The target is a secretion system C-terminal sorting domain-containing protein from Chryseobacterium.

Target sequence: MSLPNPTIDILNIKTDSKINSVSVVDLTGRKVNVRLDSDKVDVRSLPAGTYLINVETKDGISTEKFIKK

Starting nanobody, numbered sequentially rather than by an antibody scheme: QVQLQESGGGLVQAGGSLRLSCATSTHGGTIIQLAWFRQAPGKEREFVAVLMVALRETDYANSVKNRFTISRDNAKNTVYLQMNSLKPEDTAVYYCAALVWTRGPSGSSLDNNWGQGTQVTVSS

Here is the predicted structure of the unmutated complex.
């Protein structure tokens, strides 16, 4: 799974499996609200900073870091 | 469930070093982040360091960069905070935390779990 970095608006999640859920947290462990639309995650409302996105599929949880401008 | 137990706190002179330990015990779920926080009297709890487990990456609060190091020993299920060049302003109760993702019948949950804390006192 790969993501553009840094990110301004939309994260595109590249996976072969159906996405069951996503969760985005900052580095302090605070969950932030994001909107998932199919394989796209809208991050436009997030403050600038570093975040983790966790993607759950039938195969488990994958984690990636992204930087919001 | 996750249980966290800190140890290694104590009294140390300014300029000294101290290593905190946090034993972790999980009974399900996936640990996403392991972190240290601290709280001085009369202040809000503040972030110190985080280990992003899957990525094997770390980050730090600016006030402790280049002085503190978070690390993990997977064989011992223990996370550490090595604290060097300690200052009186580092005096606080230090808490170990784990952010855990749990899959359940009604969906997934993401929860922070905290230890009881260990006191670090740095004398001038």
């Amino acid at each position: 799974m790969s993501l553009p970095n840094p990110t301004i608006d939309i994260l595109n999640i590249k996976t072969d499996s159906k996405i069951n859920s996503v969760s985005v947290v900052d580095l302090t462990g605070r969950k932030v609200n994001v909107r998932l639309d199919s394989d796209k995650v809208d991050v436009r409302s997030l403050p600038a900073g570093t975040y983790l996105i966790n993607v759950e599929t039938k195969d488990g949880i994958s984690t990636e870091k992204f930087i919001k401008k | 469930q996750v249980q966290l137990q800190e140890s290694g706190g104590g009294l140390v002179q300014a300029g000294g070093s101290l290593r905190l330990s946090c034993a972790t015990s999980t009974h399900g779920g996936t640990i996403i982040q392991l972190a240290w926080f601290r709280q001085a009297p009369g202040k809000e709890r503040e972030f110190v360091a985080v280990l992003m487990v899957a990525l094997r990456e770390t980050d730090y609060a600016n006030s402790v960069k280049n002085r503190f190091t978070i690390s993990r020993d997977n064989a011992k299920n223990t996370v550490y905070l090595q604290m060097n060049s300690l200052k009186p302003e580092d005096t606080a109760v230090y808490y170990c935390a784990a952010l855990v993702w749990t899959r359940g019948p009604s969906g997934s949950s993401l929860d922070n779990n905290w230890g009881q804390g260990t006191q670090v006192t740095v004398s001038s």

Every structure and outcome described here is computed, and none rests on a binding measurement.

## Variant 1: A54->S and S109->T

With A54->S and S109->T, the nanobody ends up with weaker predicted binding than its parent, the starting design. CDR2 residue 54 only grazes target T63 as either alanine or serine, and CDR3 residue 109 makes no lasting contact in either form. Binder Q33 loses its hydrogen bond to the backbone of target D26, but the mutated sites offer no clear explanation.

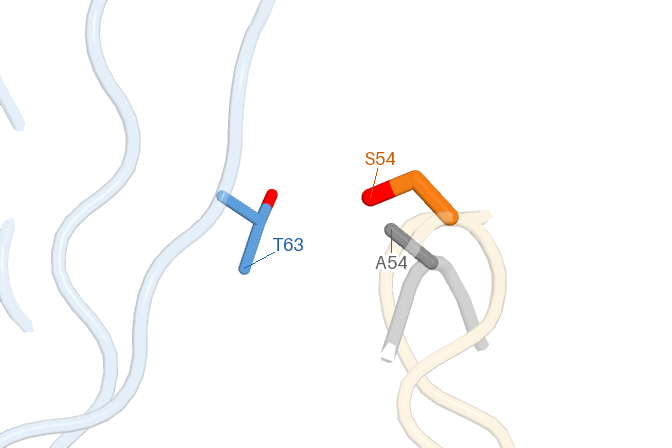
A54->S near target T63, with the old side chain in gray, the new one in orange and the target in blue. These views use one predicted model apiece and draw its polar contacts as dashes; a bond that most other predictions lack is treated as absent in the text.

## Variant 2: I32->L and S108->N

Together, I32->L and S108->N are expected to weaken binding greatly. In the parent, I32 in CDR1 rests against target N54, and S108 in CDR3 hydrogen-bonds to target E56. Altered branching or a longer polar group may disturb these contacts, but the variant has no reliable pose to show this.

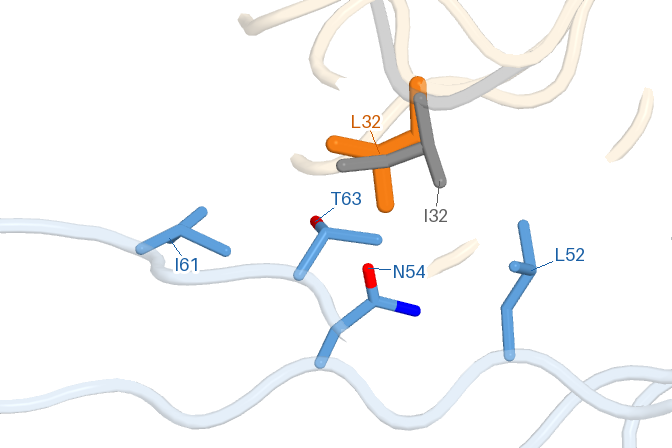
I32->L among target L52, N54, I61 and T63.

## Variant 3: Q33->L and A54->S

In silico, the affinity of the Q33->L and A54->S variant improves greatly over the parent's. In CDR1, leucine gives up glutamine's hydrogen bond to the backbone of target D26 but still lies against target L52, while binder S54 only skims target T63. A nonpolar residue plausibly suits the neighbouring leucine better, although Q33->L is not tested alone.

Elsewhere, binder R103 gains a hydrogen bond to the backbone of target K58, and the backbone of binder L110 gains one to target K31. Binder W101 trades target S23 and N54 for G60, and binder I32 loosens from target N54. This variant becomes the parent.

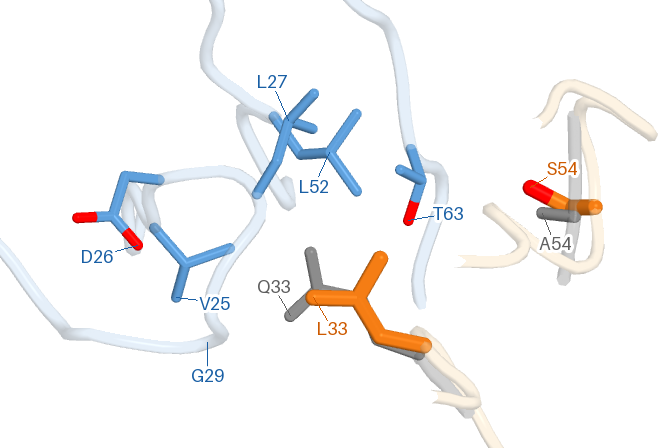
Q33->L and A54->S with target D26, L27, L52 and T63.

## Variant 4: D59->L and R103->K

Relative to the parent, D59->L and R103->K seem to strongly disfavor the modelled complex, leaving no dependable pose. The parent's D59, in CDR2, touches target L27. Its R103, in CDR3, forms a salt bridge with target E56 and hydrogen-bonds to the target backbone at T57 and K58. Lysine keeps the charge but may not span this network as arginine's guanidinium does.

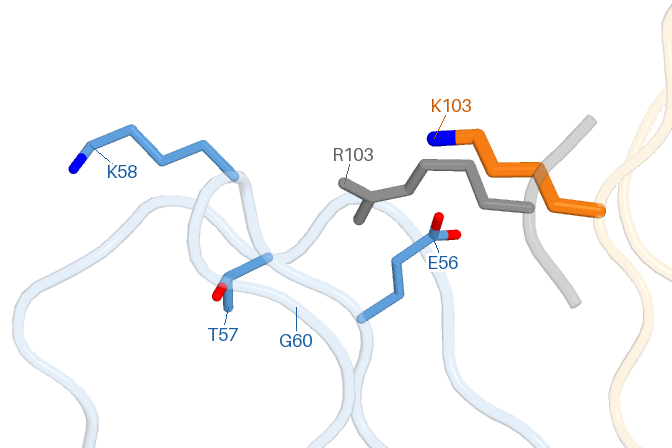
R103->K beside target E56, T57, K58 and G60.

## Variant 5: D59->I and L110->T

The D59->I and L110->T variant, modelled with the target, is seemingly a much weaker binder, and its placement is uncertain. In the parent, D59 meets target L27, while L110 in CDR3 both packs against target K31 and bonds to it through the backbone. Both replacements branch close to the main chain, which might strain the local conformation.

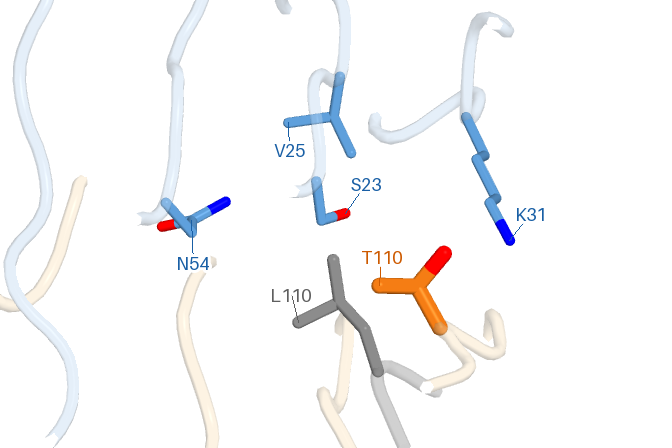
L110->T near target S23, V25, K31 and N54.

## Variant 6: L55->E and L99->Y

In the presence of L55->E and L99->Y, predicted binding appears greatly diminished. The pose shifts: whereas L55 in CDR2 lies against target K65, glutamate meets target S62 and T63 and hydrogen-bonds to the latter's backbone. In CDR3, Y99 keeps leucine's contact with target V25 and adds packing and a backbone hydrogen bond at target G29.

These gains apparently fail to offset the losses. Binder E57 loses its salt bridge to target K65, and binder F47 and M52 leave target T28 and L27, respectively.

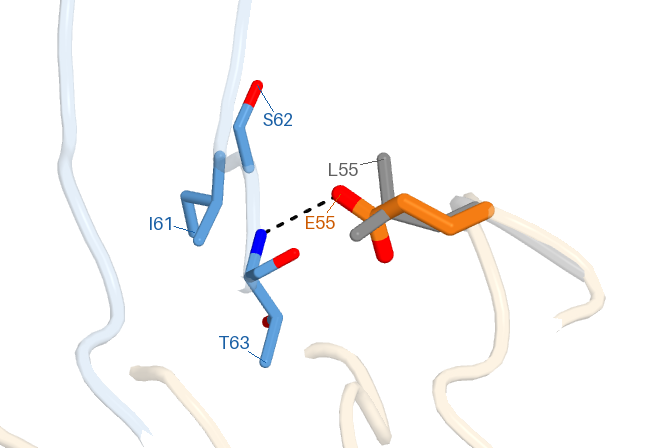
L55->E near target I61, S62 and T63, with the parent laid onto the new pose.

## Variant 7: L55->E and S108->N

As for L55->E with S108->N, the nanobody is predicted to bind much worse, with no trustworthy pose. Glutamate puts a charge where leucine probably covers the hydrocarbon stem of target K65, and asparagine may not reproduce serine's hydrogen bond to target E56. Either could be responsible.

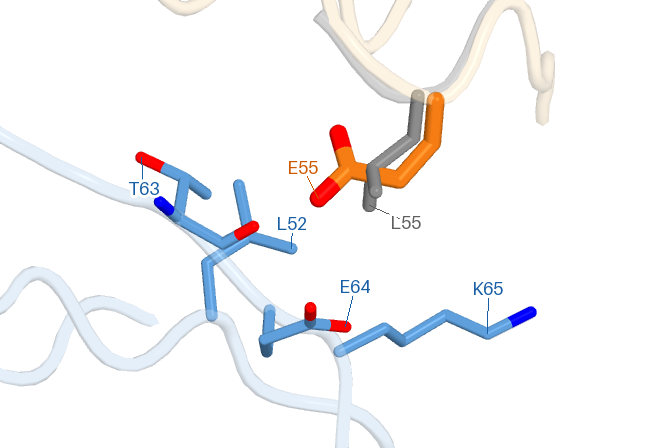
L55->E near target L52, T63, E64 and K65, with the variant laid onto the parent's pose.

## Variant 8: L33->W and S54->K

L33->W and S54->K are expected to weaken binding sharply. Tryptophan may be too large for leucine's place against target L52, and lysine adds length and charge where serine only brushes target T63. Without a reliable complex, crowding remains an inference.

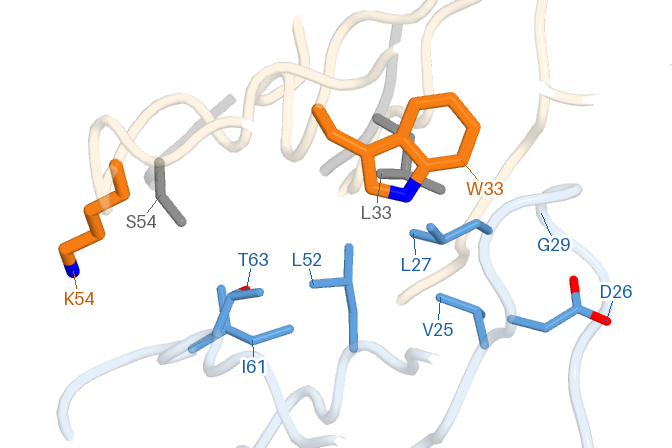
L33->W and S54->K with target V25, L27, L52 and T63.

## Variant 9: I32->L and S54->G

The computed affinity of the I32->L and S54->G variant falls far below the parent's. Binder residue 32 keeps faint contacts with target N54 and T63 but drops those with L52 and I61, and glycine loses serine's slight touch on target T63.

Although CDR2 gains contacts with target E64 and K65, binder F47, W101 and R103 lose target T28, G60 and K58, respectively. These peripheral mutations may therefore act indirectly, through the seating of the loops.

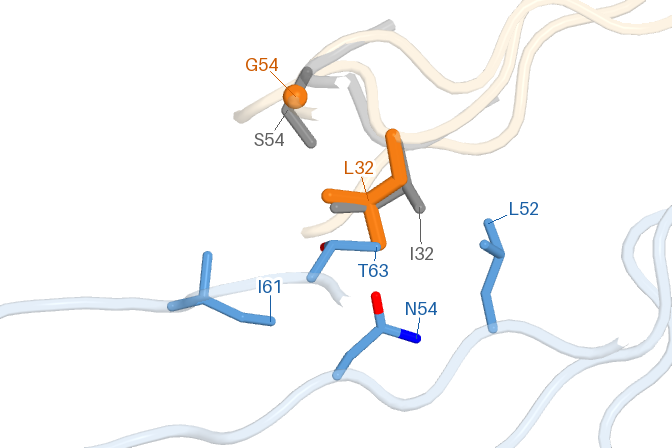
I32->L and S54->G with target L52, N54, I61 and T63.

## Variant 10: L33->F and L99->Y

Compared with the parent, L33->F and L99->Y are predicted to strongly disfavor complex formation. Phenylalanine extends leucine's contact with target L52 to N54 and T63. Tyrosine leaves target V25 for G29, whose backbone it hydrogen-bonds. Binder W101 returns from target G60 to S23 and N54, while binder L55 and D59 lose target K65 and L27. The rings may gain local contacts at the expense of the wider fit.

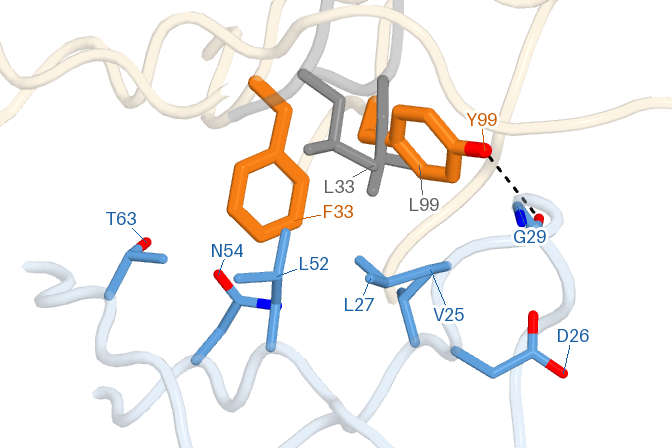
L33->F and L99->Y with target V25, G29, L52, N54 and T63.

## Variant 11: M52->F and R103->Q

Modelled with the target, the M52->F and R103->Q variant is seemingly a far weaker binder, with no well-defined pose. The parent's M52, in CDR2, packs against target L27 and L52, where a rigid ring may fit less easily. Neutral glutamine cannot retain arginine's salt bridge to target E56.

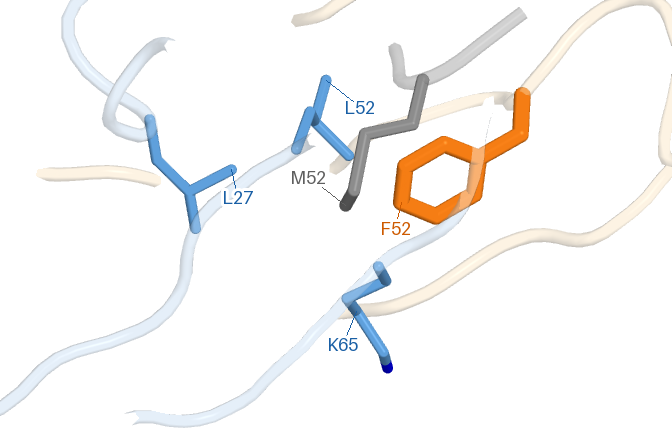
M52->F beside target L27, L52 and K65.

## Variant 12: L33->I and W101->E

With L33->I and W101->E present, modelled binding appears severely diminished, and the pose is unresolved. In the parent, W101 in CDR3 covers target E56, G60 and I61. Glutamate removes that broad surface and may repel target E56. Isoleucine also changes the shape presented to target L52, an effect that cannot be separated here.

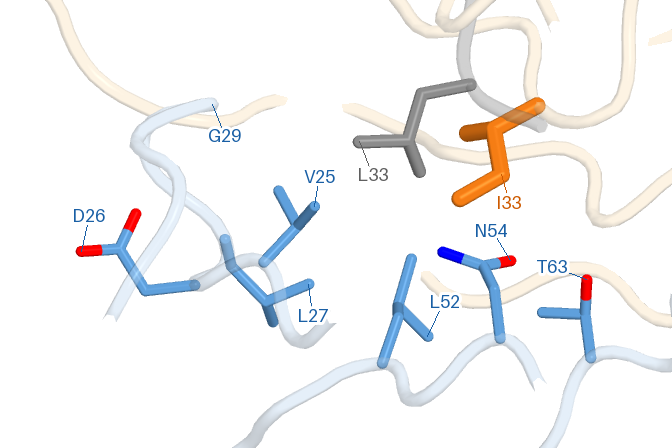
L33->I among target V25, L27, L52 and N54.

## Variant 13: L33->M and L110->M

With L33->M and L110->M, the nanobody ends up with better predicted binding. Binder M33 keeps target L52 and also reaches V25 and L27. Binder M110 retains its backbone hydrogen bond to target K31, while its packing moves from that residue to target S23 and N54. Flexible, unbranched side chains plausibly follow this surface more closely, although neither can take sole credit. Both mutations pass into the new parent.

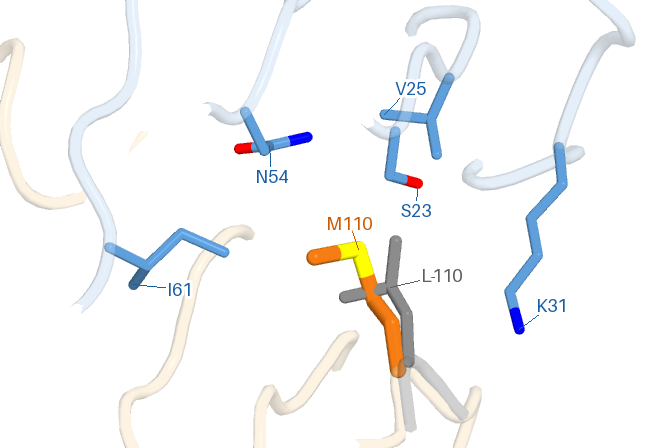
L110->M with target S23, V25, K31 and N54.

## Variant 14: M33->F and E57->I

M33->F and E57->I are expected to weaken binding substantially, and no credible pose emerges. Isoleucine cannot form the salt bridge that E57 in CDR2 makes with target K65. Phenylalanine may fit target V25, L27 and L52 less well than methionine, consistent with the earlier variants carrying a ring here.

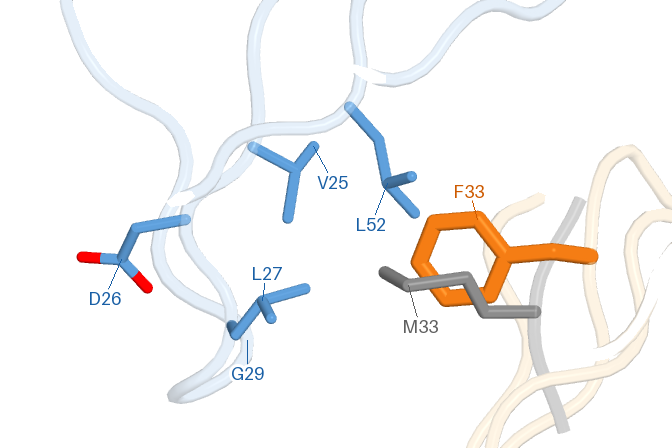
M33->F among target V25, L27 and L52.

## Variant 15: W101->Y and M110->L

In silico, the affinity of the W101->Y and M110->L variant declines steeply relative to the parent's. Tyrosine keeps tryptophan's contacts with target E56 and I61 and adds a hydrogen bond to the former, but loses target G60. Leucine keeps the backbone bond to target K31 without packing against target S23 or N54. Binder T30, M33 and F47 also lose target I61, L27 and T28, respectively, suggesting that lost packing outweighs the new bond.

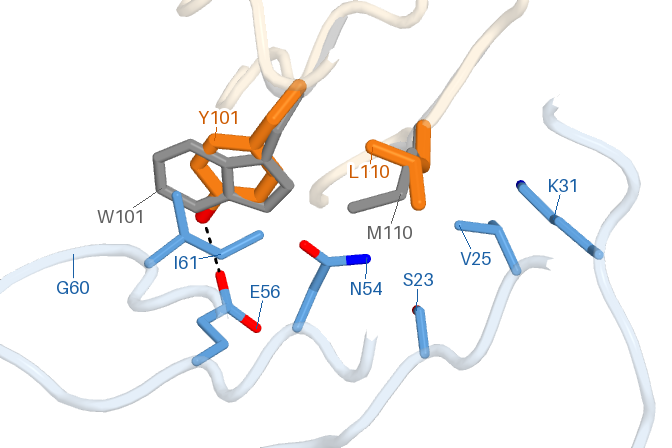
W101->Y and M110->L with target S23, K31, N54, E56, G60 and I61.

## Variant 16: I32->N and R103->K

Relative to the parent, I32->N and R103->K seem to heavily disfavor the predicted complex, which has no dependable geometry. Asparagine places a polar group where isoleucine lightly touches target L52, N54, I61 and T63. Lysine may again fail to link target E56 with the backbone of T57 and K58, though it is never tested alone.

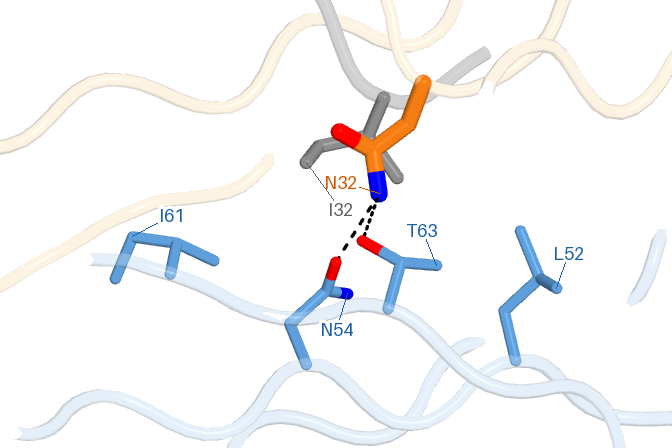
I32->N among target L52, N54, I61 and T63.

## Variant 17: M52->D and W101->N

The M52->D and W101->N variant is modelled as a much weaker binder and cannot be placed with confidence. Aspartate introduces a charge where methionine meets the nonpolar target residues L27 and L52. Asparagine offers little of the surface that tryptophan lays over target E56, G60 and I61. Both probably sacrifice hydrophobic packing.

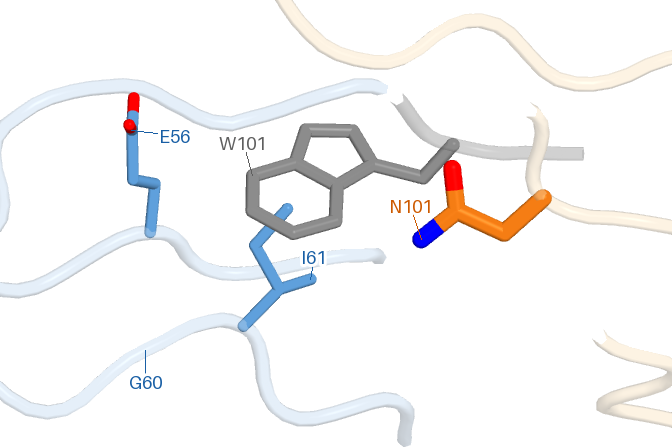
W101->N beside target E56, G60 and I61.

## What the target wants from a binder

The best design is variant 13, which carries Q33->M, A54->S and L110->M relative to the start. It is predicted to bind far better than the starting nanobody, with a confidently modelled interface.

Final sequence: QVQLQESGGGLVQAGGSLRLSCATSTHGGTIIMLAWFRQAPGKEREFVAVLMVSLRETDYANSVKNRFTISRDNAKNTVYLQMNSLKPEDTAVYYCAALVWTRGPSGSSMDNNWGQGTQVTVSS

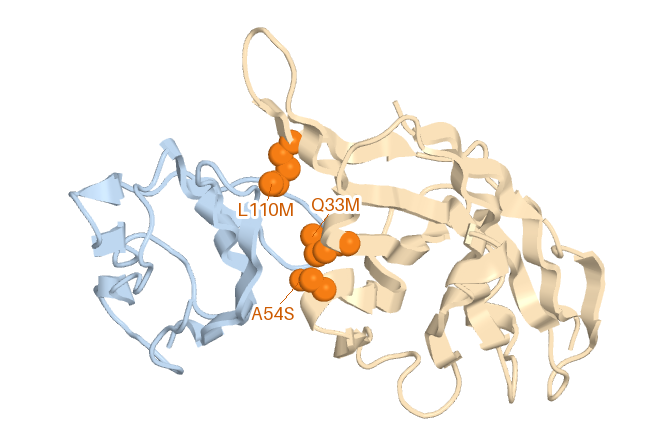
The final complex, with the target in pale blue, the binder in pale orange and side chains that differ from the start as orange spheres.

The predictions favor flexible, nonpolar side chains over target V25, L27 and L52, a patch covered by binder M33, M52 and L99. Binder F37 and F47 rest on the adjacent target T28, and binder V50 and D59 meet target L27. In CDR3, they favor the broad ring of W101 over target E56, G60 and I61, with binder R103 and S108 supplying a salt bridge and a hydrogen bond to that glutamate. Binder M110 extends the packing to target S23 and N54, while target K65 is met by nonpolar L55 and acidic E57 on the binder.

Because all mutations come in pairs, preferences at single positions remain inferences. Within that limit, the predictions argue against aromatic rings at binder positions 33, 52 and 99, acidic residues at 52, 55 and 101, and a smaller side chain at 101. They also favor keeping binder I32, E57, D59, R103 and S108. Added contacts appear most useful when the rest of the interface stays seated.